User: The target is an ATPase from Gammaproteobacteria.

Target sequence: MFEAHVQDPYQQRGKPPEPCACPDCGAICHKGCWQWGEAAADAQHLRCPACSRIHDHVPAGVLTIQGDFGVTHREEILRLVRHQEEKERAEHALERIMDIEEGEDQLTIHFTGVHLPRGVGEALKHAYQGELTIHHNQRDGQIRVSWQRAV

Starting minibinder sequence: GFKISYEVEDLIFVIKVQMKDEDMEDVRDIQEEEFEDEDGISLVFEPYMKKGKNVLEIYIFAESEDYVEKREELAKKAIKKIEKLLKKNQ

Here is the predicted structure of the unmutated complex.
């Protein structure tokens, strides 16, 4: 019974202990939100959810970029991906790229949250059209974003 | 004050709640009491800070088209409950 109700250790459902600061990235928890700022002198150290996912290699989101257009324009697409992360960083301290896997036929990008992969997918669709699909897998708790363009 | 908005695209419903920092605890209490994952529906909560105000984004995912109507019912219930709470806190 109780084991079936174990909560996702990465998803924040309550108020985190305050004052606290992440020893890995420097994000602080203040006013119920992880954010960038200066840690209080008496802040306890608590790894933030994003750094915890990075440490454990457990993504919250996956973006796959498929099709010949993406292969041909890989540098341009990677610049867009990094730009989206940079654009969102100030207000979304827990939304980060974990890794980028460059294959022959696709890019696979892992994220610490659900906001950024969706944002990157929408930016790709806006800039280059193509086919965008977004699905959340309830069993593993991951958002799965797929963008595909043949030519 | 506060502001509640939402967007819907395909299988995803996102509620965005901007509020005063003192209201966040009450809104999170509603989250814990009223919103549990259900078959075919997943919830993800992302609190963050924008221009000195707490923002809570509530992602409500339907796993397939079969769950879209149920997701919409849940989303509308959530919006109504949060709005009532925040109006009371004015």
């Amino acid at each position: 019974m109780f084991e079936a109700h174990v909560q996702d250790p990465y998803q924040q459902r309550g108020k985190p202990p305050e004052p606290c600061a992440c020893p890995d990235c420097g994000a602080i928890c203040h006013k119920g939100c992880w954010q960038w700022g200066e840690a209080a002198a008496d802040a306890q150290h608590l790894r933030c959810p994003a750094c915890s996912r990075i440490h454990d290699h457990v993504p919250a989101g996956v973006l796959t970029i498929q099709g010949d257009f993406g292969v041909t324009h890989r540098e341009e697409i990677l610049r867009l991906v990094r730009h989206q992360e940079e654009k969102e960083r100030a207000e979304h301290a827990l939304e980060r790229i974990m890794d980028i896997e460059e294959g022959e036929d696709q890019l696979t990008i892992h994220f610490t949250g659900v906001h950024l992969p969706r944002g990157v997918g929408e930016a790709l669709k806006h800039a280059y059209q193509g086919e965008l699909t977004i699905h959340h897998n309830q069993r593993d708790g991951q958002i799965r974003v797929s963008w595909q363009r043949a030519v | 004050g506060f502001k509640i908005s939402y967007e819907v695209e395909d299988l995803i419903f996102v509620i965005k709640v901007q509020m005063k920092d003192e209201d966040m605890e009450d809104v999170r209490d509603i989250q814990e009491e009223e919103f549990e994952d259900e078959d075919g529906i997943s919830l993800v909560f992302e609190p963050y800070m924008k221009k000195g105000k707490n923002v809570l984004e509530i992602y409500i995912f339907a796993e397939s088209e079969d769950y879209v109507e149920k997701r919409e019912e849940l989303a509308k219930k959530a919006i109504k409950k949060i709005e009532k709470l925040l109006k009371k806190n004015q």

Model: All structures and outcomes here are computed, with each substitution's effect inferred from a predicted complex rather than measured.

User: What does p.Phe45Trp + p.Asn54Pro do to the binder?

Model: Predicted affinity rises, and this candidate becomes the parent. On binder strand 3, Trp45 keeps the backbone hydrogen bond to target Gln11. On strand 4, Pro54 gives up asparagine's hydrogen bond to the target's Lys31 backbone and only grazes its Cys33. Binder Asp39 also gains a hydrogen bond to target His5. Neither substitution can be credited alone.

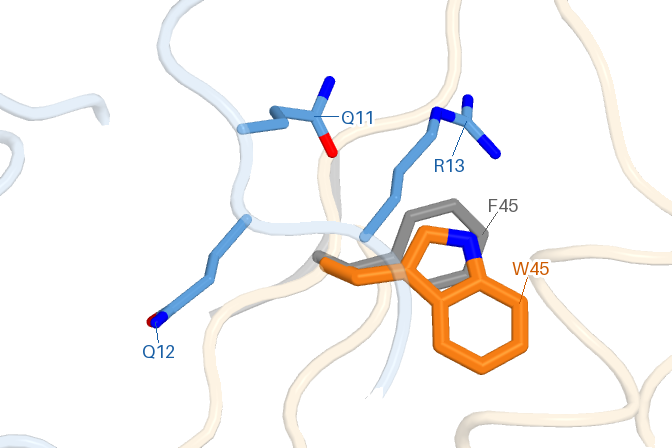
The p.Phe45Trp site beside target Gln11, Gln12 and Arg13, with the old side chain gray, the new one orange and target residues blue. The close-ups each come from a single predicted structure, whose polar contacts are dashed; only those that persist from model to model count as bonds in the text.

User: What about p.Gln31Val, in helix 1?

Model: It is predicted to bind more tightly and is carried forward. Glutamine only brushed target residues 11 to 13, and valine makes no lasting contact, so the benefit seems indirect. Binder Glu25 gains a salt bridge with target Arg13, while binder Asp21 switches its salt bridge from target Lys31 to Lys15.

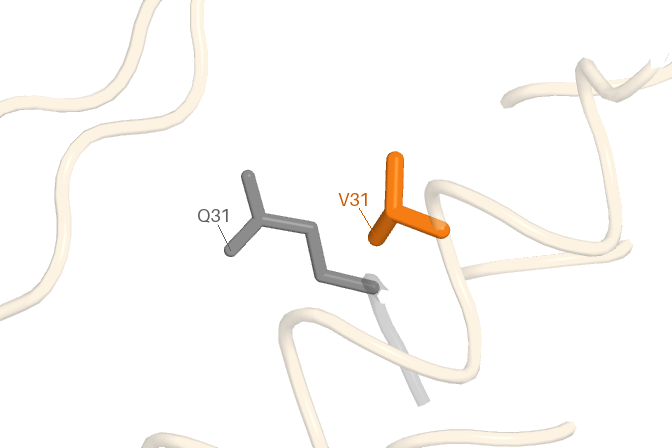
The p.Gln31Val site, with the old binder laid onto the new pose and no target residue close enough to draw.

User: And p.Glu57Met, on strand 4?

Model: Predicted affinity is essentially unchanged, so the parent stays. Glutamate hydrogen-bonded to target His115, whereas methionine rests against it. A polar contact and a nonpolar one appear to be an even trade here.

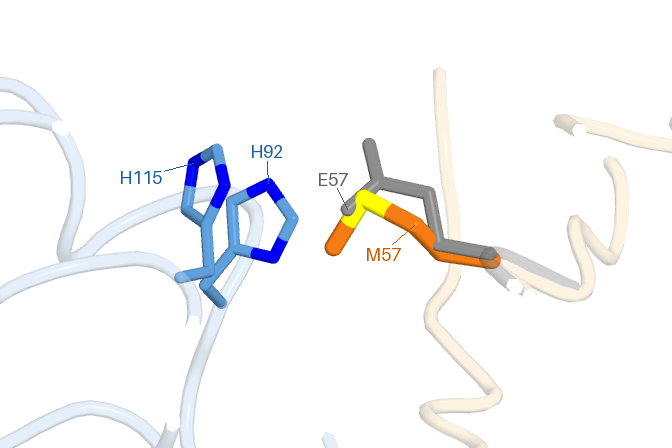
The p.Glu57Met site with target His92 and His115.

User: How does p.Ile12Val + p.Pro54Trp fare?

Model: This candidate is predicted to bind far more weakly and is dropped. On strand 2, Ile12 lay against target Arg118 and Ile134, and the shorter valine loses both. Bulky Trp54 meets target Gly32 and Cys33 in place of Lys31, and the salt bridge from binder Asp21 to target Lys15 disappears. Either lost packing or added bulk could be responsible.

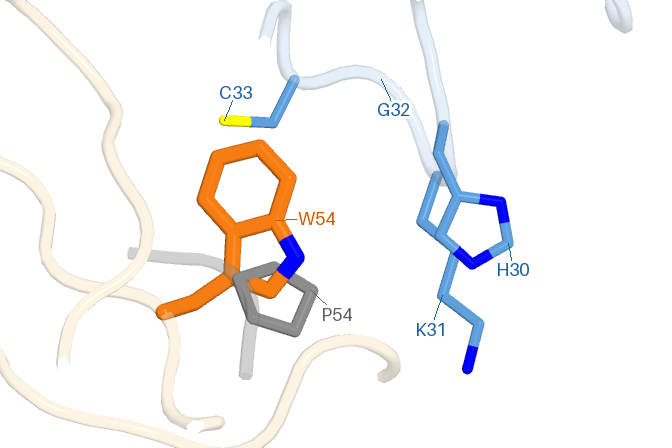
The p.Pro54Trp site with target His30, Lys31, Gly32 and Cys33.

User: What happens with p.Glu25Arg + p.Gly40Ser + p.Val44Thr?

Model: Predicted affinity falls, and the parent is kept. Arg25 puts a positive charge near target Arg13, losing glutamate's salt bridge there and its hydrogen bond to the target's Gly14 backbone. Ser40, like glycine, scarcely reaches target Gln138. On strand 3, Thr44 stays against target Val114 and hydrogen-bonds to Gln11, but leaves His136. The charge reversal is a plausible cause, though it is not isolated.

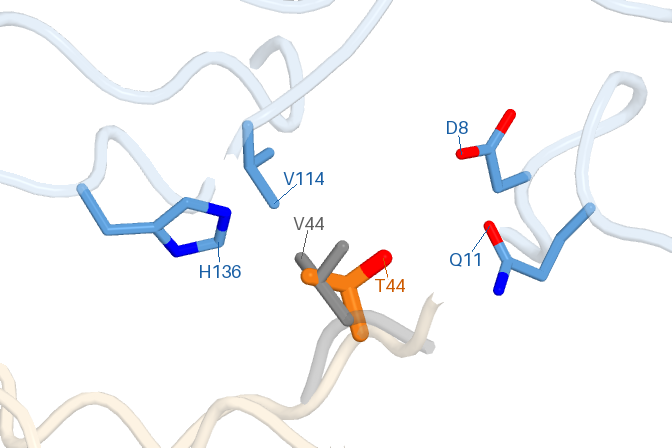
The p.Val44Thr site with target Asp8, Gln11, Val114 and His136.

User: What does p.Arg28Leu do in helix 1?

Model: It makes no real difference to predicted affinity and is not adopted. Arginine hydrogen-bonded to the target's Gln11 backbone but sat against the like-charged target Arg13. Leucine keeps the Arg13 contact without the charge, so relief from repulsion may offset the lost bond.

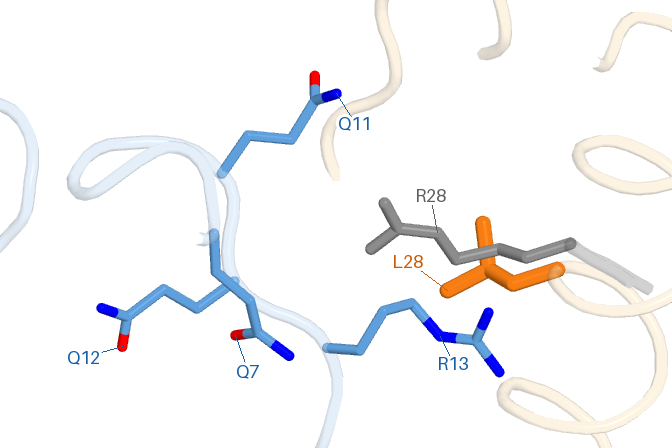
The p.Arg28Leu site with target Gln7, Gln11, Gln12 and Arg13.

User: And the loop substitution p.Gly40Asn?

Model: The parent stays, since predicted binding is about the same. Both residues merely skim target Gln138. A backbone hydrogen bond to Gln138 moves from binder Ile41 to Asp39, suggesting that the loop can readjust at little cost.

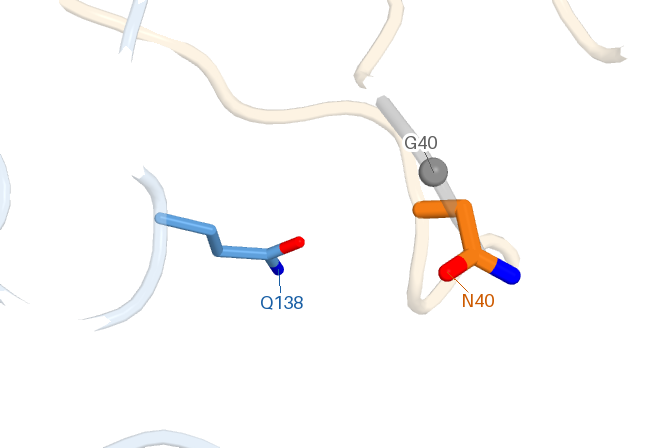
The p.Gly40Asn site with target Gln138.

User: How about p.Trp45Tyr?

Model: Predicted affinity holds steady, and tryptophan is retained. Tyrosine loses the packing against target Gln11 but preserves the backbone hydrogen bond to it, which may matter more than ring size.

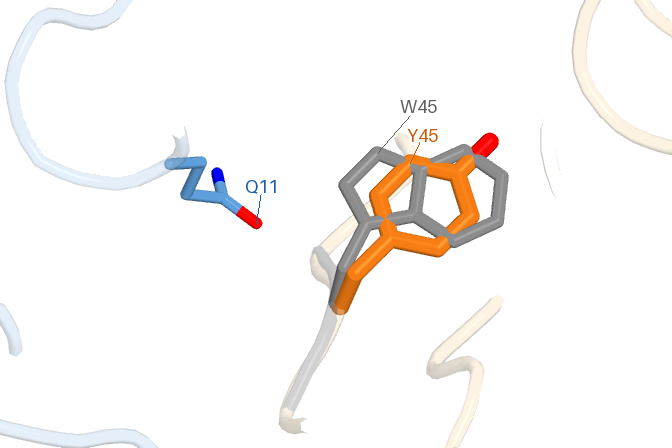
The p.Trp45Tyr site with target Gln11.

User: What comes of p.Asp21Thr + p.Phe61Ile?

Model: The pair is predicted to bind more weakly and is set aside. In helix 1, neutral Thr21 loses the salt bridge with target Lys15, though it hydrogen-bonds to the target's Lys31 backbone. On strand 4, Ile61 still touches target His136 and Ile143, but without phenylalanine's broad ring. The cost could come from either change.

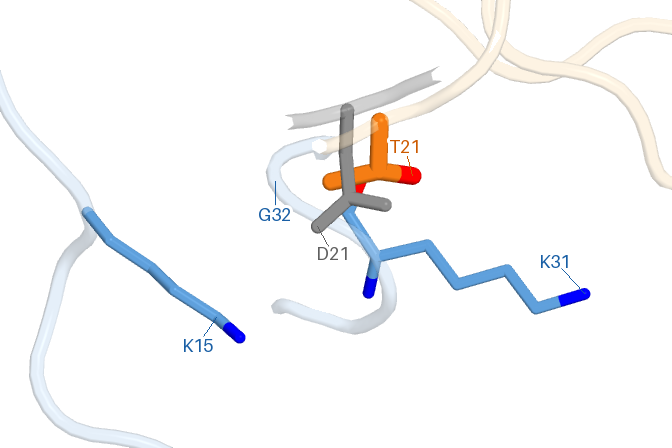
The p.Asp21Thr site with target Lys15, Lys31 and Gly32.

User: And p.Asp21Tyr + p.Tyr48Leu + p.Phe61Thr?

Model: Predicted affinity falls sharply, so the parent stands. Tyr21 lies against target Lys15, Lys31 and Gly32 but cannot form a salt bridge. On strand 3, Leu48 keeps target His92 and loses Glu91. Thr61 hydrogen-bonds to target His136 but lets go of Ile143. The whole binder shifts, breaking the salt bridges from its Glu7 to target Arg118 and from its Glu25 to target Arg13. The blame cannot be apportioned.

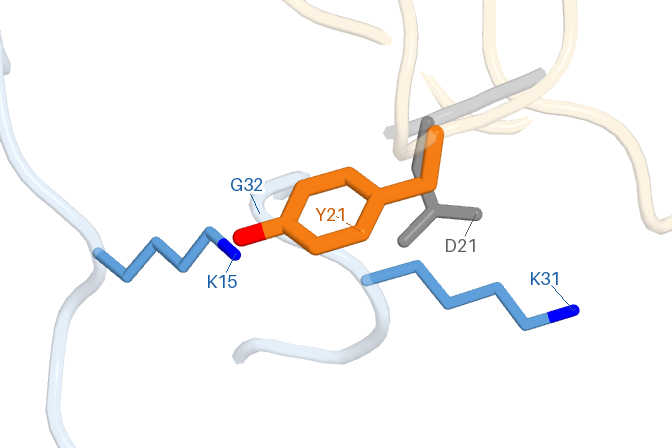
The p.Asp21Tyr site with target Lys15, Lys31 and Gly32.

User: What about p.Lys16Tyr + p.Arg28Leu + p.Glu57Met?

Model: This candidate is predicted to bind more tightly and becomes the parent. On strand 2, Tyr16 just reaches target His115, where lysine had no stable contact. Leu28 again meets target Arg13 without a like charge, and Met57 exchanges the hydrogen bond to target His115 for packing against both His92 and His115. Binder Trp45 also spreads onto target Gln12 and Arg13. Leu28 and Met57 were each neutral alone, so the gain may come from Tyr16 or from the combination.

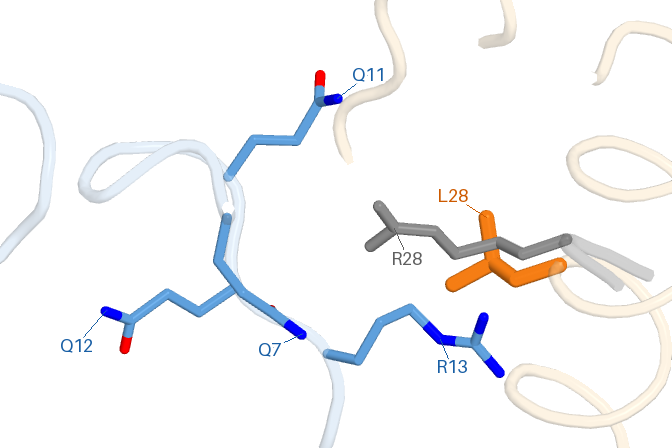
The p.Arg28Leu site with target Gln7, Gln11, Gln12 and Arg13.

User: What does p.Met49Leu do on strand 3?

Model: Predicted binding stays level, and methionine remains. Leucine keeps the contacts with target Lys31, Cys33 and Gln35 but loses His30, while binder Gly52 gains a backbone hydrogen bond to target Lys31. Either nonpolar side chain seems to suit this patch.

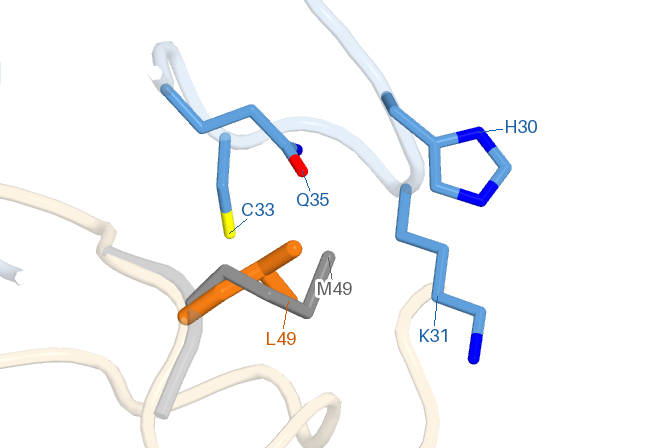
The p.Met49Leu site with target His30, Lys31, Cys33 and Gln35.

User: And p.Tyr48Asn?

Model: Predicted affinity falls steeply, and the substitution is rejected. Tyrosine lay against target Glu91 and His92. The smaller asparagine hydrogen-bonds to His92 and the Glu91 backbone, but binder Glu46 loses its own bond to target His92 and binder Lys50 comes away from target Glu91. With only this residue changed, the likely lesson is that hydrogen bonds do not replace the ring's packing.

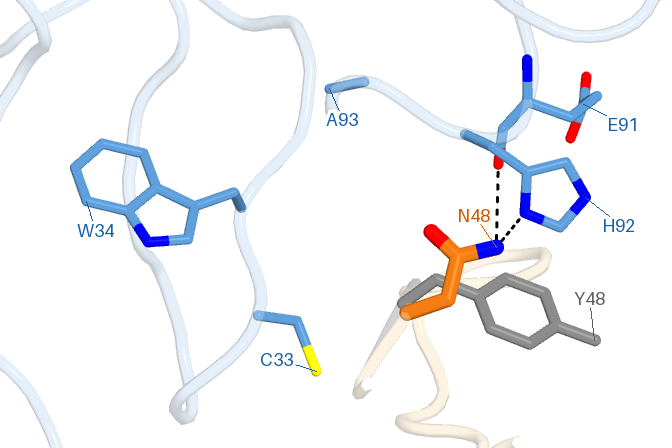
The p.Tyr48Asn site with target Cys33, Trp34, Glu91, His92 and Ala93.

User: How does p.Glu7Arg + p.Tyr48Arg fare?

Model: It is predicted to bind much more weakly, leaving the parent in place. On strand 1, Arg7 forfeits glutamate's salt bridge with target Arg118. Arg48 forms salt bridges with target Glu88 and Glu95 and a hydrogen bond to His92, yet loses the packing against Glu91. As with asparagine, binder Glu46 and Lys50 lose contacts. The new charge pairs apparently fail to compensate, though either substitution could drive the decline.

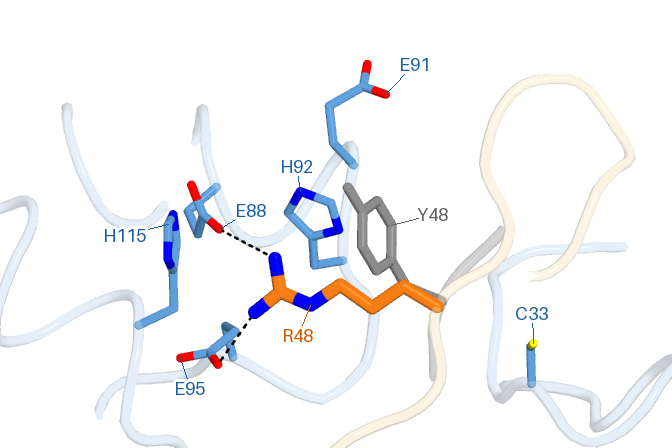
The p.Tyr48Arg site with target Cys33, Glu88, Glu91, His92, Glu95 and His115.

User: What happens with p.Glu36Lys + p.Trp45Phe + p.Tyr48Phe?

Model: Predicted affinity hardly moves, so the parent is unchanged. Binder loop residue 36 has no persistent target contact in either form. Phe45 loses target Gln12 but keeps Arg13 and the backbone bond to Gln11. Phe48 lies against target Glu91 and His92 as tyrosine did, suggesting that the ring matters and the hydroxyl is dispensable.

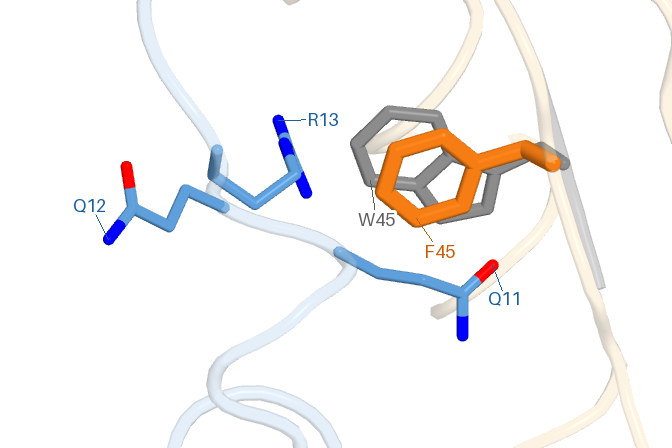
The p.Trp45Phe site with target Gln11, Gln12 and Arg13.

User: Which design is best overall?

Model: The one carrying p.Lys16Tyr + p.Arg28Leu + p.Gln31Val + p.Phe45Trp + p.Asn54Pro + p.Glu57Met. It is predicted to bind far more tightly than the starting design, with a confidently modelled interface.

Its sequence: GFKISYEVEDLIFVIYVQMKDEDMEDVLDIVEEEFEDEDGISLVWEPYMKKGKPVLMIYIFAESEDYVEKREELAKKAIKKIEKLLKKNQ

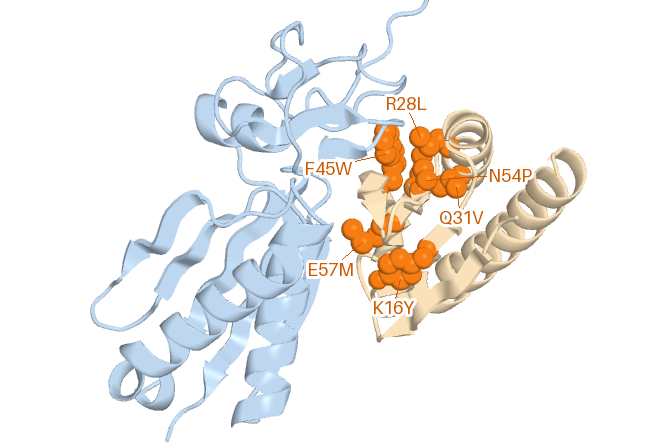
The whole final complex, with the target pale blue, the binder pale orange and side chains that differ from the start as orange spheres.

User: What does this target want from a binder?

Model: Most clearly, the predictions favor an aromatic ring at binder position 48, against target Glu91 and His92. Along the same strand, they accept Trp, Tyr or Phe at 45, whose backbone bonds to target Gln11, and Met or Leu at 49, beside target Cys33.

They also appear to favor acidic residues facing the target's positive charges: binder Glu7 with target Arg118, Asp21 with Lys15, and Glu25 with Arg13. Substantial nonpolar side chains seem preferred at binder Ile12, against target Ile134, and binder Phe61, against target His136 and Ile143. These preferences are less certain, because those positions only changed alongside others.

Binder Val31 helps predicted affinity without a steady target contact, while Leu28 and Met57 contribute, if at all, only in combination. The predictions argue against replacing the ring at 48 with a polar side chain and, more tentatively, against removing those acidic charges, shrinking residues 12 or 61, or putting a bulky residue at 54.